Scientist: The target is a DUF2785 domain-containing protein from Bacillales: MASLNTVVPLEANLLKKTLIDKQGWDKENELVLIKSMMVHIGSPDGELRDRLIYGAFCDLVLGDEIEANILSEMLKSCLNEQMLFKGIGESGTDSVFTRSFTSLLIALILHSDNQKDFLSRELIFEVKDQLISYITLEKDLRGFVVDKGWAHSIAHIADAFDELTKNKKITADDYEELANVLWKKIFITDYIYIHDEEERILIPLLETLKQGLPYEVMQGFVENIPVELEGQKGQLAEENYWYLYANCKKFLKSFYVEIDNDPDLLPLQKSIGACLSEI

The starting minibinder is: MERFFTPEERAAYKAILRERAKGRGGNARQARRLVRWLDFVEEHGDDDDEVDDSFLFFLFRQVNRMFESLQ

A model of the two together, with the target as the first chain:
Amino acid sequence: MASLNTVVPLEANLLKKTLIDKQGWDKENELVLIKSMMVHIGSPDGELRDRLIYGAFCDLVLGDEIEANILSEMLKSCLNEQMLFKGIGESGTDSVFTRSFTSLLIALILHSDNQKDFLSRELIFEVKDQLISYITLEKDLRGFVVDKGWAHSIAHIADAFDELTKNKKITADDYEELANVLWKKIFITDYIYIHDEEERILIPLLETLKQGLPYEVMQGFVENIPVELEGQKGQLAEENYWYLYANCKKFLKSFYVEIDNDPDLLPLQKSIGACLSEI
Amino acid sequence: MERFFTPEERAAYKAILRERAKGRGGNARQARRLVRWLDFVEEHGDDDDEVDDSFLFFLFRQVNRMFESLQ
């Protein structure tokens, strides 16, 4: 009877030493290690959080070292208030690291399900609903944080959306909703993306098109931009309007370039070009 | 690095990506970017101390996506 609920996690210093020395990667200690890595997933110590904990999750998940029922239990735990939603709505605090690196673990588990199809449809739909809720609520848009490493919450959740969009249990009815929430996260007013977050978001957006979302839906989003910018110009403080404009313009240029030479998307590309000329 | 790409796979991928990179359009731009990123991680990622695993997994997925589009 193997369950993450029945183990006591290691404290951070002991976990760090264990991962550095690679002692305890055997089956007898696997559940304790997985639980410990999940409890400390958002450590402000970048070496522990990224190189050690996330690296270990990559080894275990991509190496098929974790049983499907445990992966399912891990994914359910990721969706709770202590992980994906820990401190949701806070900005500038260390809680972002838990949310951001939980997003990466979700992406890893979804990647495995895309290869081996072991998660229930019901859990995939719950993941979809929770990712939509999360990206809507996330306020901490920082990329690299001095002395602590990458937060990058938006880039990391975009990776999870990418794997979700590729999942065969997601249906045509869902793609427009996914595209809409991703689209909205580009047009922010209180931060300027400087670490390619808009291009990271573009990846799952393009995946919705590949999976069958009609390009006309995305074309409608593009064609609404001049009206939206004009409306916001009167509502926002001047500095916030120029942040919005910068994020929008960068995204449109990247979008234009990424779909260049695709004859199926030529009308969409022309709409992007017309939009860029108007704004 | 070897958990994502063997040295043989990297060499083969870079050769194909370099040829794609000579063209025009979004696919050529992406191919150039992927070659640059693969070169960067080879230069700096001997023991994982200088390259974060979150970026390596992202790069792995982008390389795979590029080669799926060539099928």
């Amino acid at each position: 009877m193997a369950s993450l609920n029945t183990v006591v996690p290691l404290e951070a210093n002991l976990l760090k030493k264990t991962l550095i020395d690679k002692q305890g990667w055997d089956k007898e200690n696997e559940l304790v290690l997985i639980k410990s890595m999940m409890v400390h997933i958002g450590s402000p110590d970048g070496e522990l959080r990224d190189r050690l904990i996330y690296g270990a999750f990559c080894d275990l998940v991509l190496g098929d070292e974790i049983e499907a029922n445990i992966l399912s239990e891990m994914l359910k735990s990721c969706l709770n208030e202590q992980m994906l939603f820990k401190g949701i709505g806070e900005s500038g605090t260390d809680s972002v690291f838990t949310r951001s690196f939980t997003s990466l673990l979700i992406a890893l588990i979804l990647h495995s399900d895309n290869q081996k199809d072991f998660l229930s449809r019901e859990l995939i739909f719950e993941v979809k609903d929770q990712l939509i809720s999360y990206i809507t609520l996330e306020k901490d848009l920082r990329g690299f944080v001095v002395d602590k490493g990458w937060a990058h919450s938006i880039a990391h959740i975009a990776d999870a959306f990418d794997e979700l969009t590729k999942n065969k249990k997601i249906t045509a009815d869902d793609y427009e909703e996914l595209a809409n929430v991703l689209w909205k996260k580009i047009f922010i007013t209180d931060y300027i993306y400087i670490h390619d977050e808009e291009e990271r978001i573009l990846i799952p957006l393009l995946e919705t098109l590949k999976q069958g979302l009609p390009y006309e839906v995305m074309q409608g989003f593009v064609e609404n931009i001049p009206v939206e910018l004009e409306g916001q110009k009167g509502q926002l403080a001047e500095e916030n309007y120029w942040y919005l404009y910068a994020n929008c313009k960068k995204f449109l240029k990247s979008f234009y370039v990424e779909i260049d030479n695709d004859p199926d998307l030529l009308p969409l590309q022309k709409s992007i070009g017309a939009c860029l000329s108007e704004i | 690095m070897e958990r994502f790409f063997t040295p043989e796979e990297r060499a083969a991928y870079k050769a194909i990506l370099r040829e794609r990179a000579k063209g025009r359009g979004g696919n050529a731009r992406q191919a150039r970017r992927l070659v640059r990123w693969l070169d960067f991680v080879e230069e700096h990622g001997d023991d994982d101390d200088e390259v974060d695993d979150s970026f390596l997994f992202f790069l792995f997925r982008q390389v795979n996506r590029m080669f799926e589009s060539l099928q």

All structures and binding outcomes here are computed from modelled interfaces, not measured.

What does the binder substitution D52→I do to affinity?

Colleague: It is predicted to reduce it. Binder D52 sits in a loop, hydrogen bonding to target W150 and resting against target D50 despite their shared negative charge. Isoleucine's side chain cannot hydrogen bond, which may matter, but the variant cannot be placed reliably on the target.

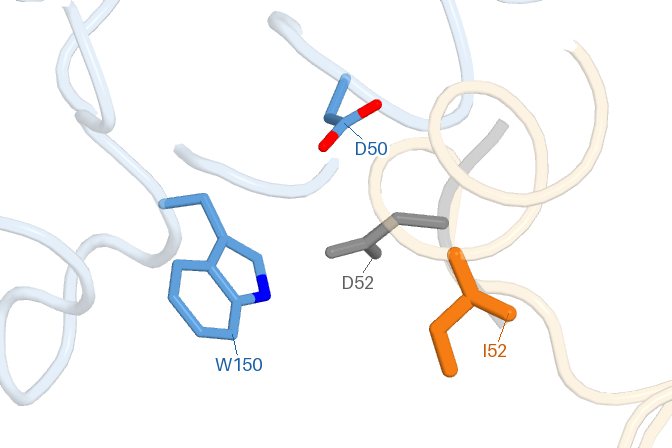
D52→I near target D50 and W150, with the old side chain gray, the new one orange and target residues blue. Each close-up shows one of several predicted models, with close polar atoms joined by dashes; some don't hold up in repeat predictions, and the text doesn't count them.

Scientist: Should I be worried or hopeful about S54→L?

Colleague: Worried: binding is predicted to worsen greatly. Binder S54, in helix 3, hydrogen bonds to target D50 through both backbone and side chain, and touches target Y54. The variant's position is uncertain, but leucine removes the hydroxyl and probably crowds a spot suited to a small polar residue.

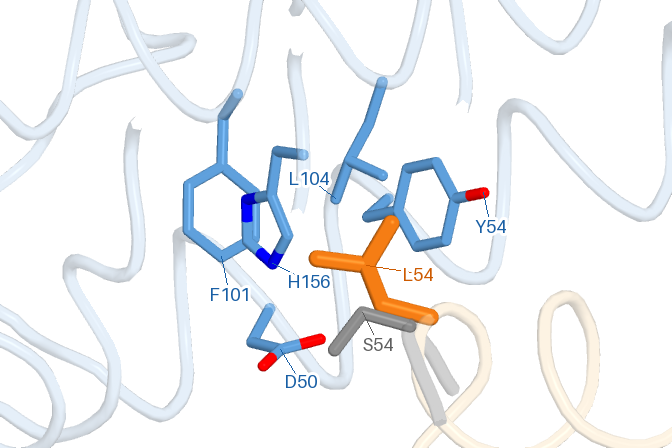
S54→L overlaid on the parent pose, with target D50, Y54, F101, L104 and H156.

Scientist: Does R3→L make this a better binder?

Colleague: No, a far worse one in the predictions. Binder R3, in the opening loop, lies against target D59 and forms a salt bridge with it. Leucine has no charge to offer that acid, a likely cause, though no dependable pose emerges.

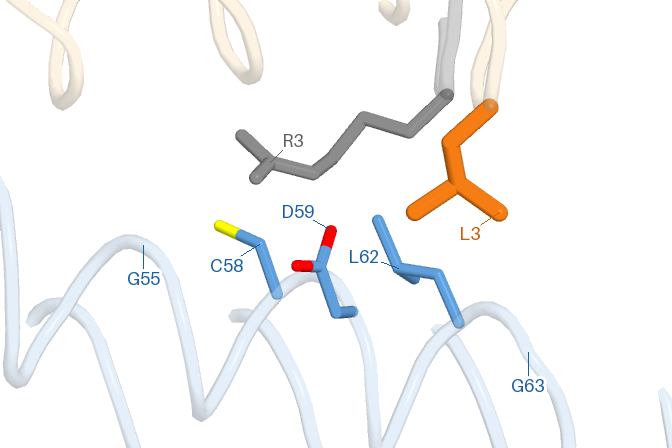
R3→L with target G55, C58, D59 and L62.

Scientist: How does R20→A compare with the parent sequence?

Colleague: It is expected to outperform it, and becomes the new parent sequence. Neither residue at this helix 1 position keeps in contact with the target. Elsewhere, binder M1 now meets target D59 and L60, and binder F4 gains a backbone hydrogen bond to D59, so the benefit may be indirect.

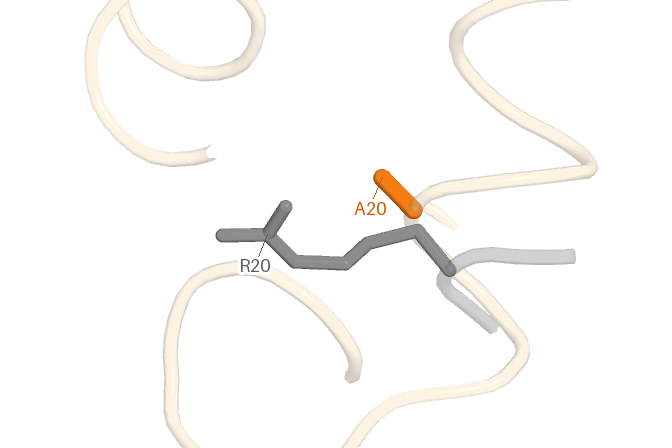
R20→A, with no target residue close enough to draw.

Scientist: Suppose someone swaps in R24→Y. Is that an upgrade?

Colleague: No, a large predicted downgrade. Binder R24, in a loop, only grazes target N261, and the tyrosine variant has no trustworthy placement. So faint a contact doesn't explain the loss.

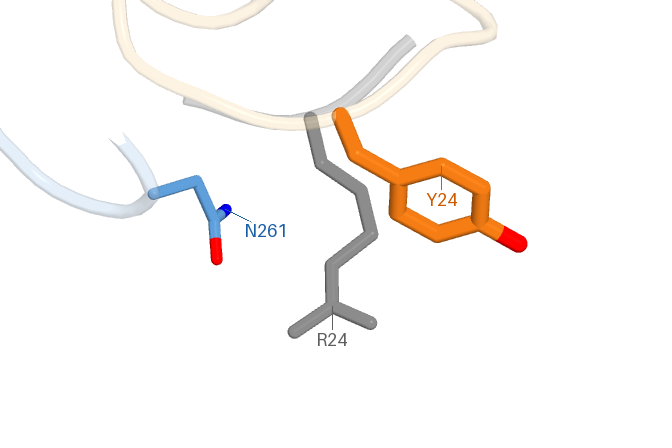
R24→Y overlaid on the parent pose, beside target N261.

Scientist: Choose one label for F60→M: beneficial, detrimental or neutral.

Colleague: Strongly detrimental, as modelled. Binder F60, in helix 3, leans on target L62. Methionine is also hydrophobic, but its flexible chain may not replace a broad, rigid ring. That stays tentative, since the variant's pose is unresolved.

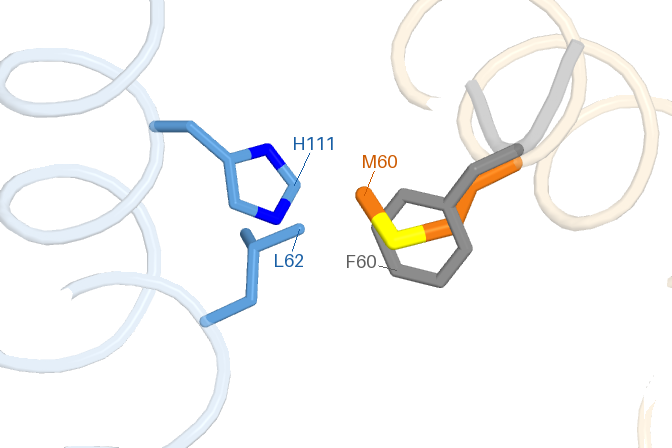
F60→M with target L62 and H111.

Scientist: What happens to affinity with F67→M?

Colleague: Predicted affinity rises sharply, so this joins R20→A in the parent sequence. Neither side chain at this helix 3 position steadily touches the target. Binder R3 gains contact with target G55, and binder G26 makes a backbone-to-backbone hydrogen bond with target D260, while the contacts that came with R20→A disappear. The binder may settle differently, but those exchanges don't clearly account for so large a gain.

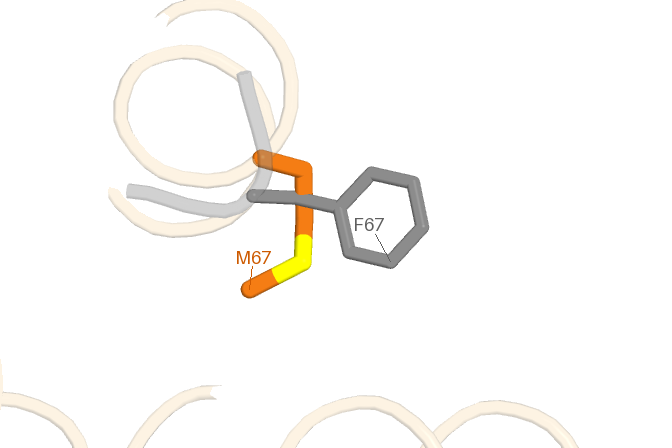
F67→M, with no target residue within drawing range.

Scientist: Is R61→H cause for hope or concern?

Colleague: Concern, as computed binding is much poorer. From helix 3, binder R61 forms salt bridges with target D159, D162 and E163. Histidine is shorter and mostly uncharged, so it probably cannot serve that acidic cluster. Where the variant sits is unclear.

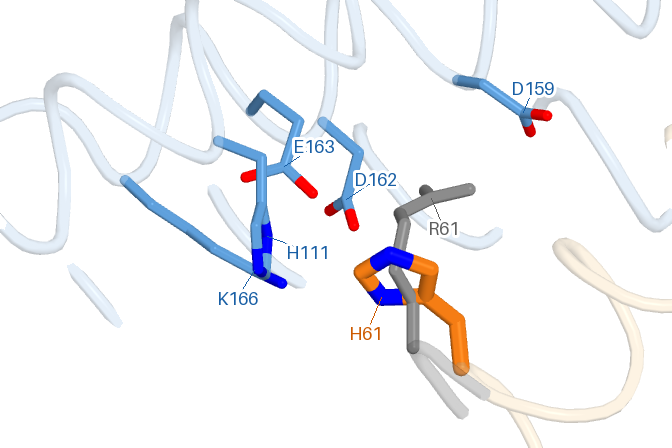
R61→H with target H111, D159, D162, E163 and K166.

Scientist: Does R24→Y make a better binder of the current parent sequence?

Colleague: No, it is again predicted to make a far worse one. Binder R24 now has a backbone hydrogen bond to target N261, and tyrosine keeps it, so the contacts leave the result unexplained. Arginine's charge or its influence on the loop may matter.

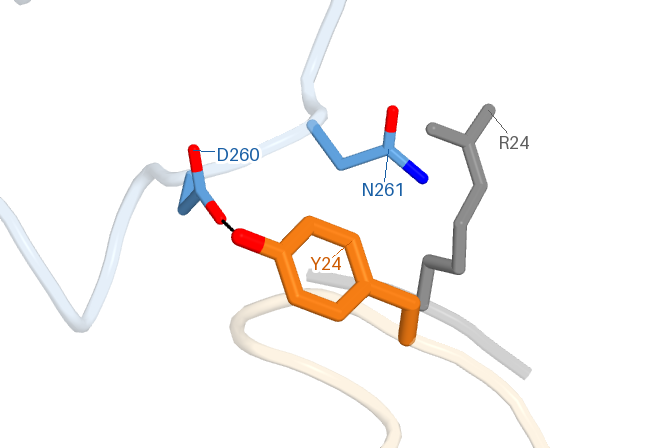
R24→Y with target D260 and N261.

Scientist: Evaluate R3→H against the parent sequence.

Colleague: It is expected to underperform by a wide margin. Binder R3 touches target G55 and forms a salt bridge with D59; histidine instead hydrogen bonds to D59 and touches target K22. The binder's earlier M1 contacts and F4 backbone bond return, but its F4 leaves target C58 and its G26 loses target D260. Together with the leucine step, this suggests position 3 needs a positive charge.

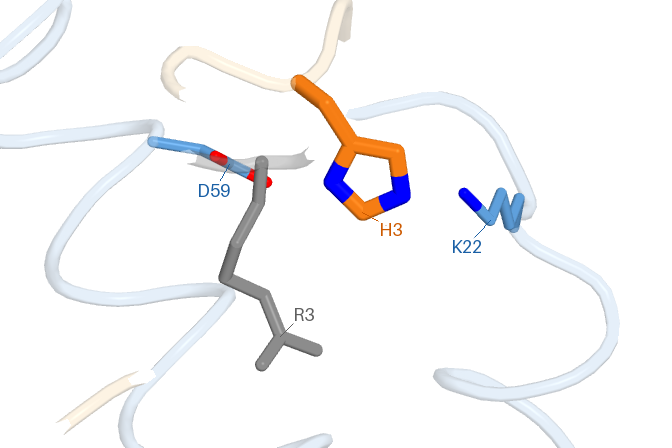
R3→H with target K22 and D59.

Scientist: Suppose D53→A goes in. Would that be an upgrade for binding?

Colleague: Yes, a predicted upgrade, and it is carried forward. In helix 3, binder D53 touches target G55, whereas alanine rests on target Y54 and makes a backbone hydrogen bond to target D50. Binder F57 also gains target C58, and binder F60 regains target L62. Removing a negative charge near D50 may let the helix sit more snugly.

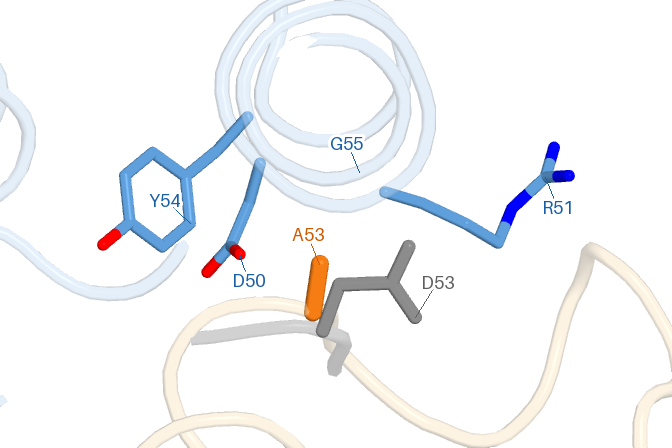
D53→A with target D50, R51, Y54 and G55.

Scientist: Is D52→T beneficial, detrimental or neutral?

Colleague: Highly detrimental, by prediction. Binder D52 lies against target D50, while threonine holds no lasting contact and the binder shifts. Relieving the like-charge pairing is apparently not enough; aspartate may help position the loop leading into helix 3.

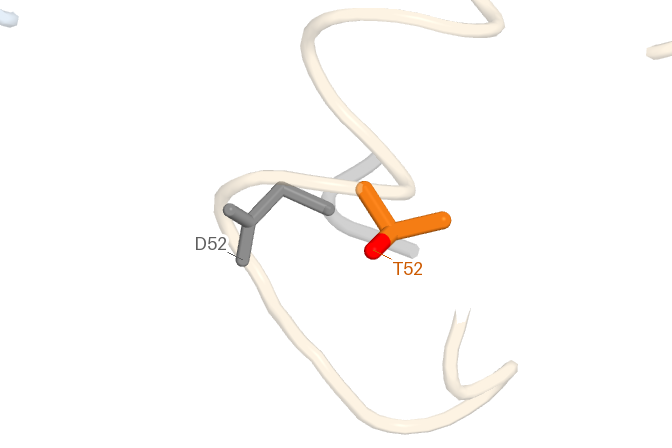
D52→T, with the old binder overlaid on the new pose and no target residue near enough to show.

Scientist: What does F58→H do to affinity?

Colleague: It leaves predicted affinity about the same, so the parent sequence stays. Binder F58, in helix 3, contacts target R200 and I203. Histidine loses I203 but stays against R200 and adds a hydrogen bond to it, plausibly an even trade.

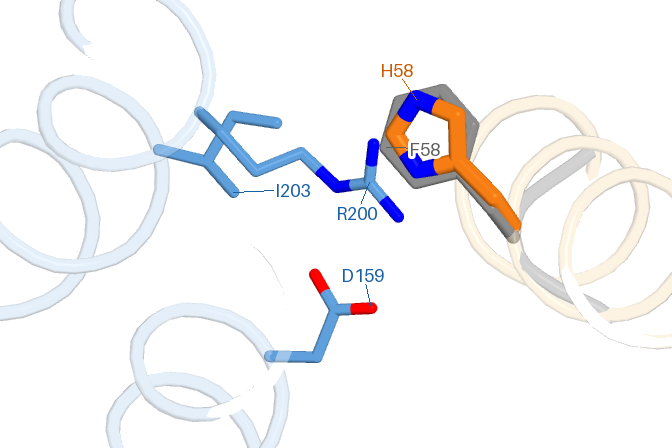
F58→H with target D159, R200 and I203.

Scientist: Should I welcome D52→E or be wary of it?

Colleague: Be wary: binding is predicted to fall steeply. Glutamate leaves target D50 to touch W150 and hydrogen bond to H156. Binder S54 gains target L104 and H156 but loses both hydrogen bonds to D50, and binder R29 switches its salt bridge from target E258 to D260. Since isoleucine and threonine also lose, aspartate's particular length and chemistry seem to count, beyond charge alone.

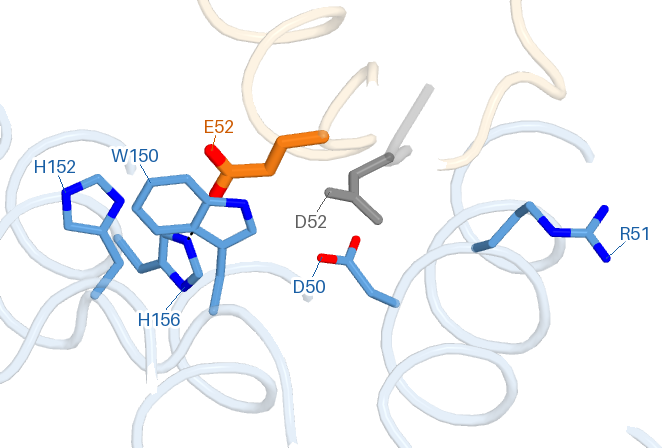
D52→E with target D50, R51, W150, H152 and H156.

Scientist: Which design comes out best overall?

Colleague: The one carrying R20→A, F67→M and D53→A, predicted to bind far better than the start: MERFFTPEERAAYKAILREAAKGRGGNARQARRLVRWLDFVEEHGDDDDEVDASFLFFLFRQVNRMMESLQ

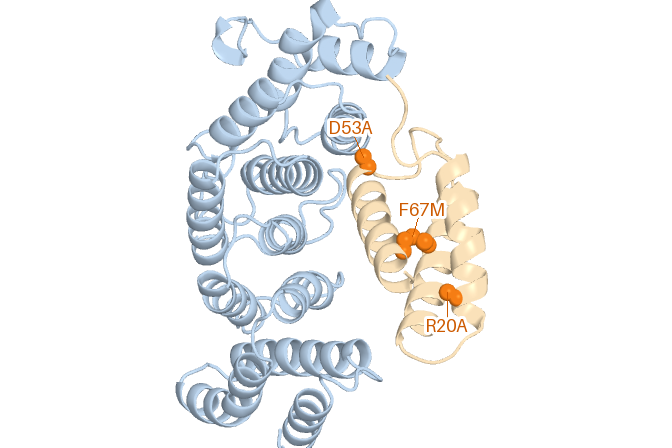
The final complex, with the target pale blue, the binder pale orange and side chains that differ from the start as orange spheres.

Scientist: What does this target want from a binder?

Colleague: The predictions favor arginine facing its acids: binder R3 at target D59, and binder R61 at target D159, D162 and E163. The confidently modelled final interface also pairs binder R29 and R33 with target E258, and binder R65 with target D162 and E207, though no step tests those.

Along binder helix 3, they favor small residues, A53 and S54, beside target D50, and phenylalanine at 60 against target L62. Binder F57, also untested, covers target Y54, C58, L62, L108 and H111, while binder position 58 accepts phenylalanine or histidine. Away from the interface, they prefer alanine at 20 and methionine at 67.

They argue against removing the binder's charge at 3 or 61, adding bulk at 54, putting tyrosine at 24, or replacing D52, however unfavorable it looks beside another acid.